Designing a minibinder against an XRE family regulator

The binder covers a long helical face near the N-terminus of its target, an XRE family transcriptional regulator from Arcanobacterium haemolyticum. It has 75 residues and meets this surface with strands, loops and a helix.

Target sequence: MESISEKELIQRATMQAHEDRALIAQLRSIRTSKEQSEGLTQKVVAERMGTDQSNVSRLENGQSNITMRTLREYLLSIGAGIRYTVVDYGRKIELPAQDASRKAYRAHDNSSYFKVR

Starting binder: MARRRRGGDILRFTQVLTLQAASEAEVRELGRNTIRYLEEDPDLTIRRVEVRPVDDDGRRMFEYNIFVRVEADLD

This is the structural model for those sequences.
Amino acid sequence: MESISEKELIQRATMQAHEDRALIAQLRSIRTSKEQSEGLTQKVVAERMGTDQSNVSRLENGQSNITMRTLREYLLSIGAGIRYTVVDYGRKIELPAQDASRKAYRAHDNSSYFKVR
Amino acid sequence: MARRRRGGDILRFTQVLTLQAASEAEVRELGRNTIRYLEEDPDLTIRRVEVRPVDDDGRRMFEYNIFVRVEADLD
């Protein structure tokens, strides 16, 4: 079994960071699609979650490092669910994953990825 | 961390975003709304979409798949 290179580890972390952004876009799309018909504003979602509206705003803009509990509470609050697919890349990892993740998410922060009107 | 100004490496890959809803009309509305948000990111290109009926534990659902091409800086 060949070891994964640092470059390949960064690439995989970058792909995951984009999956996270895509998830946020889908979640926000569900909430906003219900805003007119059901009054499902960020304020209503925050009330259902027992948190401040600013926390919902940060979640929807990809500006928070949320827990799985918080994600589940948000999903319930908008009447949605998600299913996971897990990938095993099948390569030995001998480099710190933390460094690759930090590089991937920092690069993501430096790009324009979502603008809400 | 270096930015794209120096012509650094670019990672190119495809994502598939999947939405499901109880009716075709609902899932198409969600898909269009999601695409509007995605199109604001210059690193993304919408390549195609796919809508099909699916079975979810004996319930008819409709699946909207968005195939997205991503060009991401690695620096």

All structures and binding outcomes here come from computation, not experiment. Residues belong to the binder unless marked as the target's.

1. F13 rests on target M15 and H18, D56 pairs with target R83, and D43 has no steady partner. Does F13V/D43E/D56E outperform the starting design? Result: No, predicted binding is far weaker. E56 keeps the salt bridge and E43 hydrogen-bonds to target H18 and H108, but the binder shifts, and V13 and Q15 no longer pack against target H18. Valine may be too small to replace the ring.

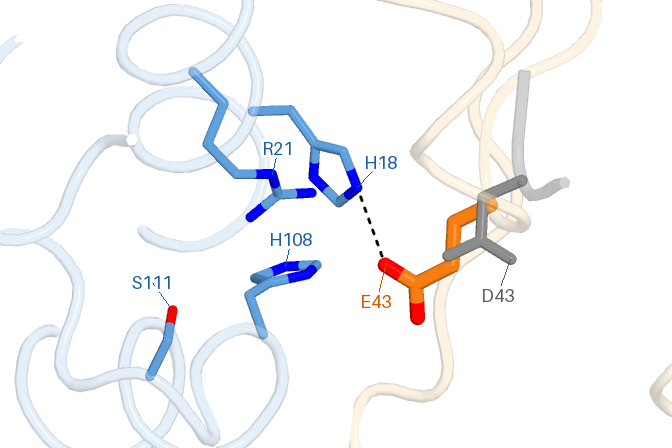
D43E near target H18 and H108, with the old side chain gray, the new one orange and target residues blue. Each close-up shows one of several predicted models, with close polar atoms joined by dashes; a bond that most other predictions lack is treated as absent in the text.

2. F13 touches target M15 and H18, Y37 meets target R28, S29 and T32, and P42 lacks steady contact. Is binding preserved, improved or reduced by F13Y/Y37H/P42F? Result: Reduced, in the model. H37 keeps those partners, Y13 hydrogen-bonds to target H18, and F42 reaches target Y113 and F114. The binder shifts, however, and packing lost at L11 and N33 may outweigh the gains.

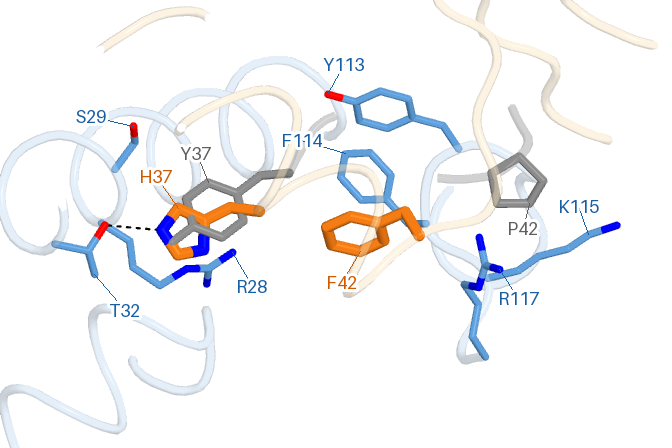
Y37H/P42F with target R28, S29, T32, Y113 and F114.

3. F13 lies against target M15 and H18, while E40 and D73 make no lasting contact. Does F13L/E40M/D73G hold the target more firmly? Result: No, far less firmly, by prediction. M40 and G73 gain no partners, and L13 keeps only target M15. The binder shifts and loses the same packing as mutant 1, suggesting that the ring matters.

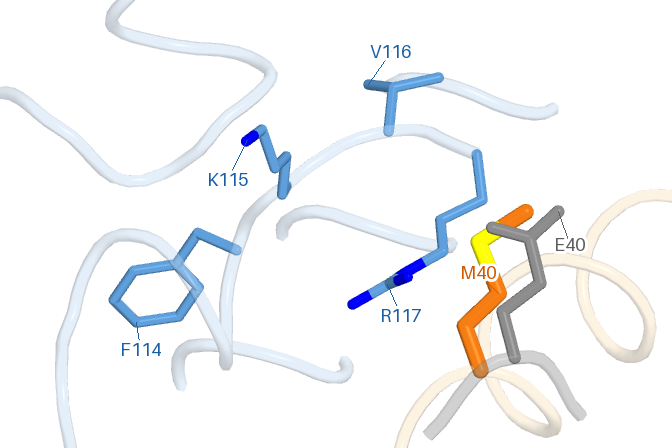
E40M with target F114 through R117.

4. L11 touches target Q11, T14 and M15, Y37 hydrogen-bonds to target T32, and D41 pairs with target R21. With L11I/Y37W/D41I, does binding go down? Result: Yes, computed binding drops sharply. I11 loses target M15, W37 loses the hydrogen bond, and I41 trades the salt bridge for packing. Any of these could contribute.

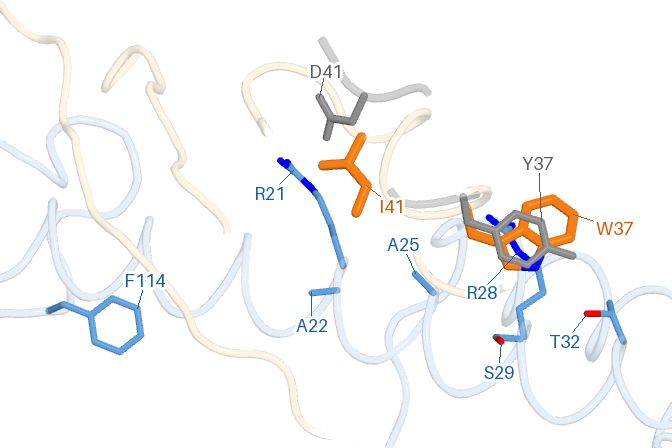
Y37W/D41I with target R21, A25, R28, S29 and T32.

5. D9 pairs with target K7, F13 touches target M15 and H18, and V68 has no steady partner. Is the binder improved by D9N/F13Y/V68A? Result: It appears so in the model, and this becomes the best design so far. N9 loses the salt bridge and Y13 touches only target M15, but the binder shifts and D43 hydrogen-bonds to target H18. These contacts do not clearly explain the gain.

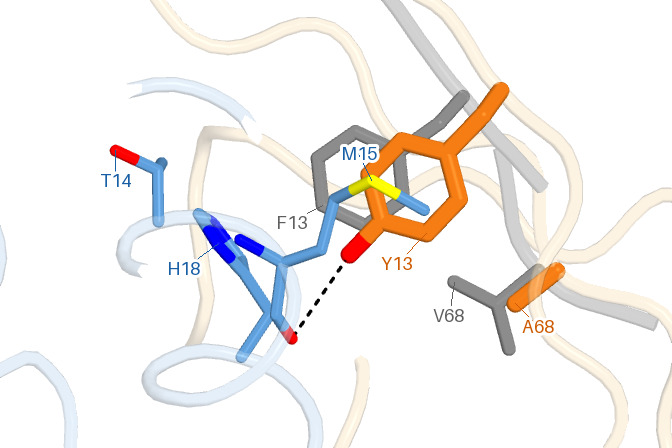
F13Y/V68A with target T14, M15 and H18.

6. On the helix, L30 touches target S29 and I30, L38 covers target A22 and A25, and E40 pairs with target R28. Does L30A/L38R/E40Y outperform mutant 5? Result: No, it is predicted to underperform badly. The binder cannot be placed reliably, so its contacts are unknown. Removing two leucines plausibly strips the helix of its hydrophobic grip.

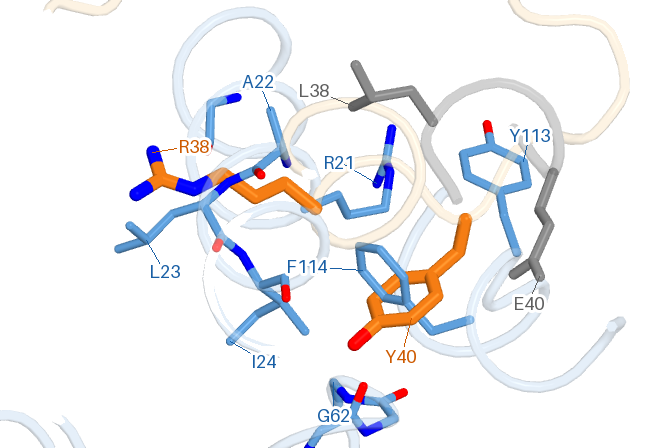
E40Y/L38R laid onto the earlier design's pose, near target R21, A22 and Y113.

7. L11 touches target Q11 and T14, L38 covers target A22 and A25, and A72 grazes target T14 and H18. Is binding preserved, improved or reduced by L11Y/L38Y/A72K? Result: Greatly reduced, as computed. K72 packs more fully, Y11 exchanges target T14 for target M15, and Y38 loses target A25. The larger side chains may fit poorly here.

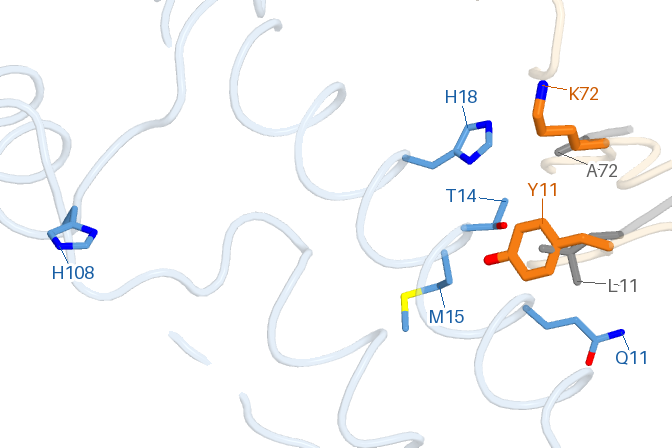
L11Y/A72K with target Q11, T14, M15 and H18.

8. L30 touches target S29 and I30, while R6 and N65 lack steady contacts. Does R6K/L30I/N65T leave the target more firmly bound? Result: Yes, more firmly by prediction, and these mutations are carried forward. Binder I30 keeps both packing partners, and N9 and the backbone of binder I10 gain hydrogen bonds to target Q11. These may outweigh the polar contacts lost at binder positions 30, 33 and 40.

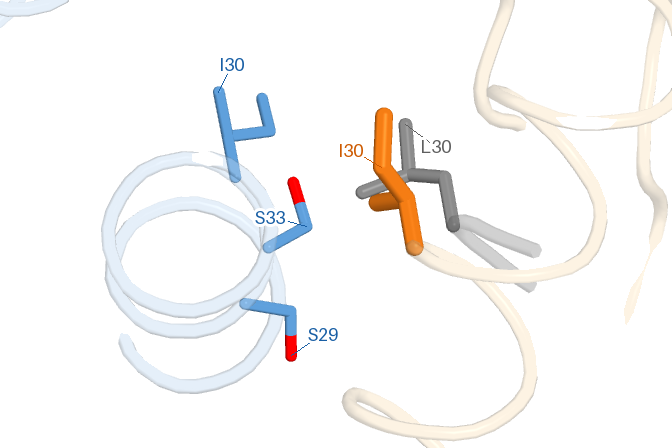
L30I with target S29, I30 and S33.

9. L17 lies on target A22 and Q26, while S23 and L44 have no steady partners. With L17V/S23T/L44V, does binding go down? Result: No, modelled binding goes up, making this the best design so far. V17 keeps only target Q26, but N33 hydrogen-bonds to target S33, D43 hydrogen-bonds to target H18, and E40 again pairs with target R28. Smaller side chains may let these neighbors settle closer.

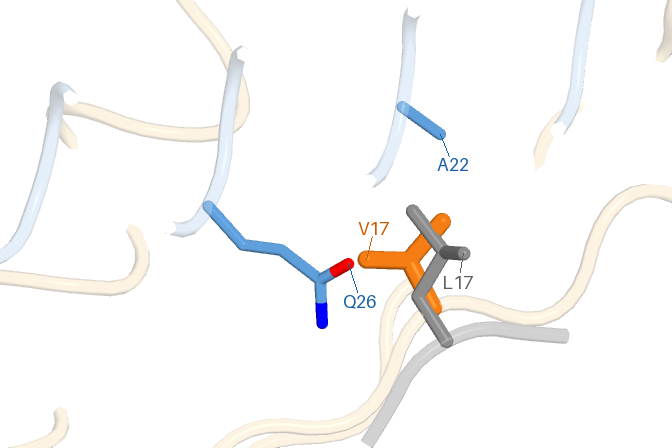
L17V with target A22 and Q26.

10. The T18 backbone hydrogen-bonds to target Q26, binder I30 touches target S29 and I30, and L38 covers target A22 and A25. Is the binder improved by T18P/I30L/L38K? Result: It appears not; predicted binding worsens greatly, and no dependable placement emerges. Leucine served at position 30 earlier, so likelier causes are proline, which lacks a backbone NH, and lysine's charge at a nonpolar patch.

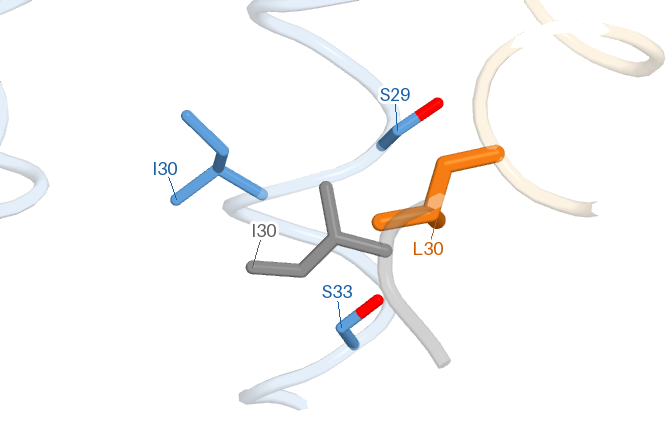
I30L laid onto the earlier design's pose, near target S29, I30 and S33.

11. N9 meets target K7 and Q11, N33 hydrogen-bonds to target S29 and S33, and D56 pairs with target R83. Does N9S/N33Y/D56L outperform mutant 9? Result: No, they are predicted to perform alike, and mutant 9 stays. S9 and L56 hardly reach the target, but Y33 lies across target S29, T32 and S33, and D57 takes over the salt bridge, perhaps compensating.

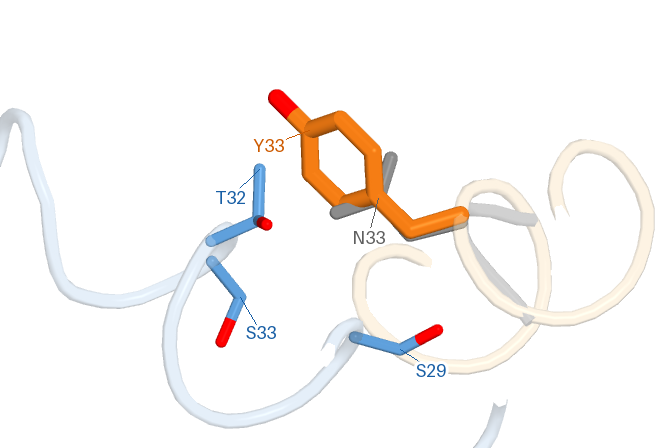
N33Y with target S29, T32 and S33.

12. The backbone of binder I10 hydrogen-bonds to target Q11, D41 grazes target H18, and L74 covers target I10, Q11 and T14. Is binding preserved, improved or reduced by I10S/D41Y/L74R? Result: Sharply reduced, in the model. Y41 meets target R21, but S10 loses the hydrogen bond and R74 disengages, probably loosening that end of the interface.

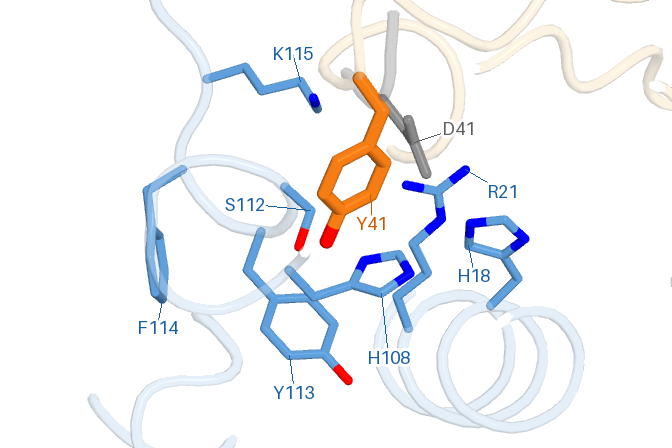
D41Y with target H18, R21 and Y113.

13. D41 and A72 brush target H18, and R59 sits near the like charge of target R83. Does D41Q/R59Q/A72I hold the target more firmly? Result: No, less firmly, as computed. Q59 removes the like charge, Q41 meets target R21 and I72 meets target H18. However, N9 and binder I10 lose their hydrogen bonds to target Q11, which may cost more.

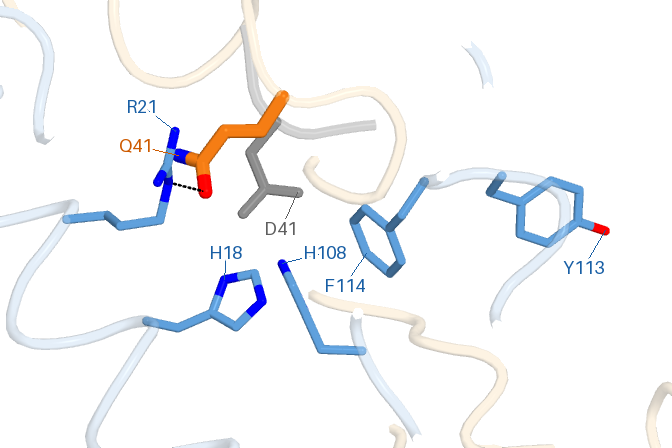
D41Q with target H18, R21 and Y113.

14. Y13 touches target M15, H18 and E19, L19 meets target Q26, and E29 meets target S33. With Y13L/L19W/E29S, does binding go down? Result: Yes, predicted binding drops steeply. L13 keeps only target M15, W19 and S29 scarcely reach their partners, and the hydrogen bonds to target Q11 disappear. Losing tyrosine's ring and hydrogen bonds probably contributes.

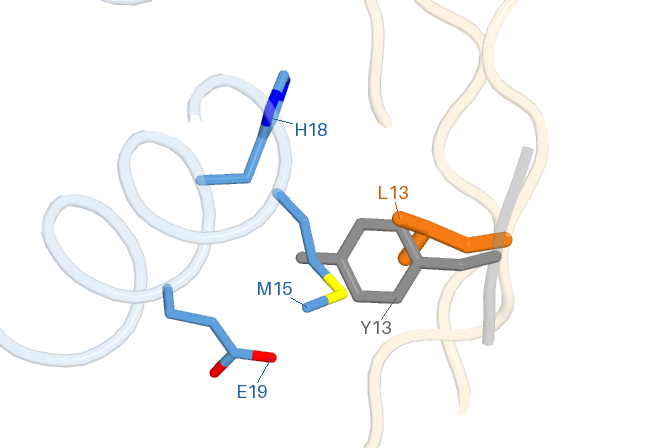
Y13L with target M15, H18 and E19.

15. Y13 spans target M15, H18 and E19, N33 hydrogen-bonds to target S29 and S33, and L74 covers target I10, Q11 and T14. Is the binder improved by Y13L/N33H/L74F? Result: It appears not; modelled binding worsens. H33 touches target S29, T32 and S33, and F74 touches target K7, I10 and Q11. L13 again keeps only target M15, and lost hydrogen bonds to target Q11 and E19 may explain the decline.

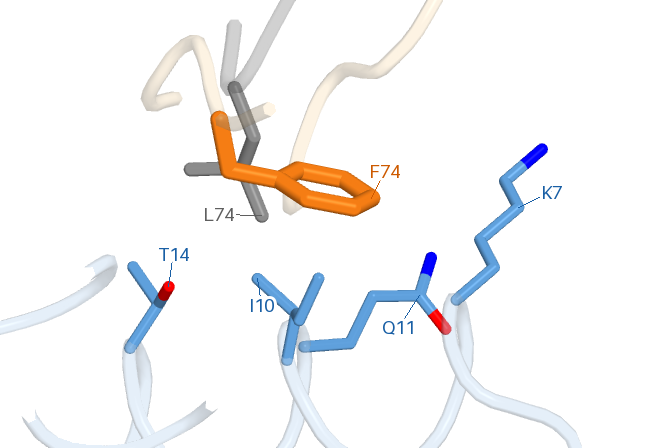
L74F with target K7, I10, Q11 and T14.

16. Binder I30 touches target S29 and I30, L38 covers target A22 and A25, and V70 meets target H18. Does I30D/L38W/V70Y outperform the best design so far? Result: No, it falls far short in predicted binding. Y70 keeps its partner and D30 hydrogen-bonds to target S29 and S33, but W38 loses target A25 and the binder shifts. Charge beside target I30 and bulk over the alanines may both hurt.

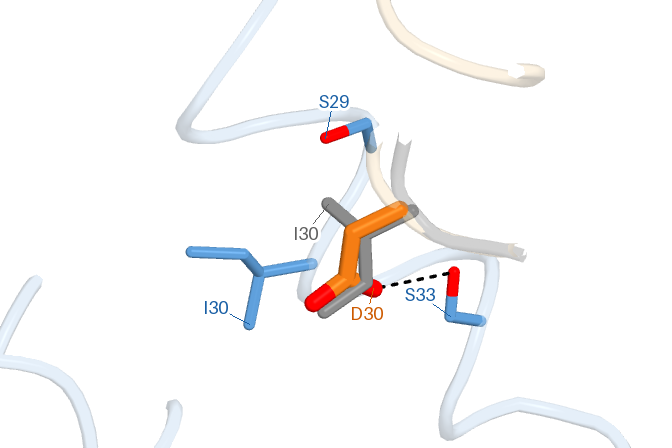
I30D near target S29, I30 and S33, with the old binder laid onto the new pose.

17. Binder I30 rests on target S29 and I30, E40 pairs with target R28, and D43 hydrogen-bonds to target H18. Is binding preserved, improved or reduced by I30S/E40N/D43I? Result: Greatly reduced, by prediction. S30 keeps only target I30, N40 loses the salt bridge, and Y13 packs less. I43 touches target H18, Y113 and F114, apparently too little to compensate.

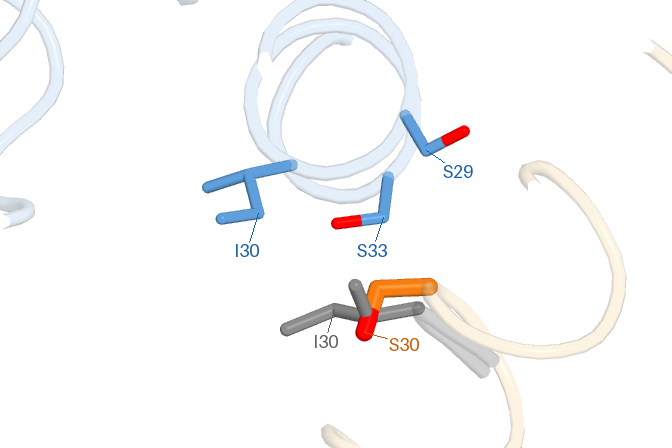
I30S with target S29, I30 and S33.

The best design overall is mutant 9, predicted to bind far better than the start, with a confidently modelled interface. It carries R6K/D9N/F13Y/L17V/S23T/L30I/L44V/N65T/V68A.

Final binder: MARRRKGGNILRYTQVVTLQAATEAEVREIGRNTIRYLEEDPDVTIRRVEVRPVDDDGRRMFEYTIFARVEADLD

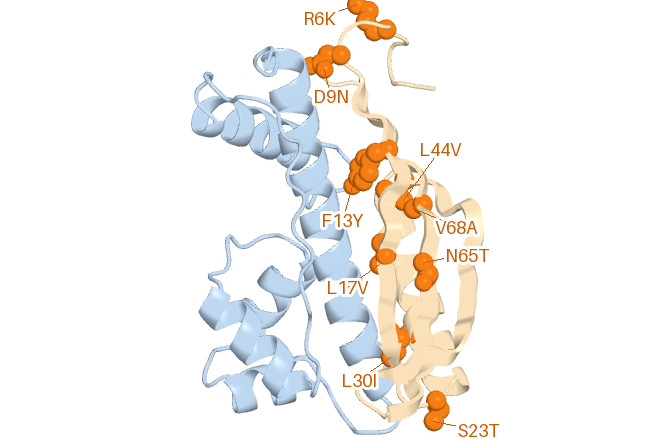
The final complex, with the target pale blue, the binder pale orange and side chains that differ from the start as orange spheres.

Mutations always come in groups here, so each position's preference is an inference. The predictions favor an aromatic residue at binder position 13, where tyrosine spans target M15, H18 and E19. On the helix, they favor isoleucine or leucine at 30 against target S29 and I30, tyrosine at 37 reaching target T32, and leucine at 38 over target A22 and A25. Leucines at 11 and 74 cover the region around target T14, and a compact valine suffices at 17.

Polar contacts surround this packing: N9 and the backbone of binder I10 with target Q11, the T18 backbone with target Q26, E40 with target R28, and D43 with target H18. Positions 9, 33 and 56 appear to tolerate some change.

The predictions disfavor aliphatic residues at 13, small or charged ones at 30, bulky or charged ones at 38, proline at 18, arginine at 74 and the tested replacements of D41. They generally reward keeping the fit along the target helix over adding contacts at its expense.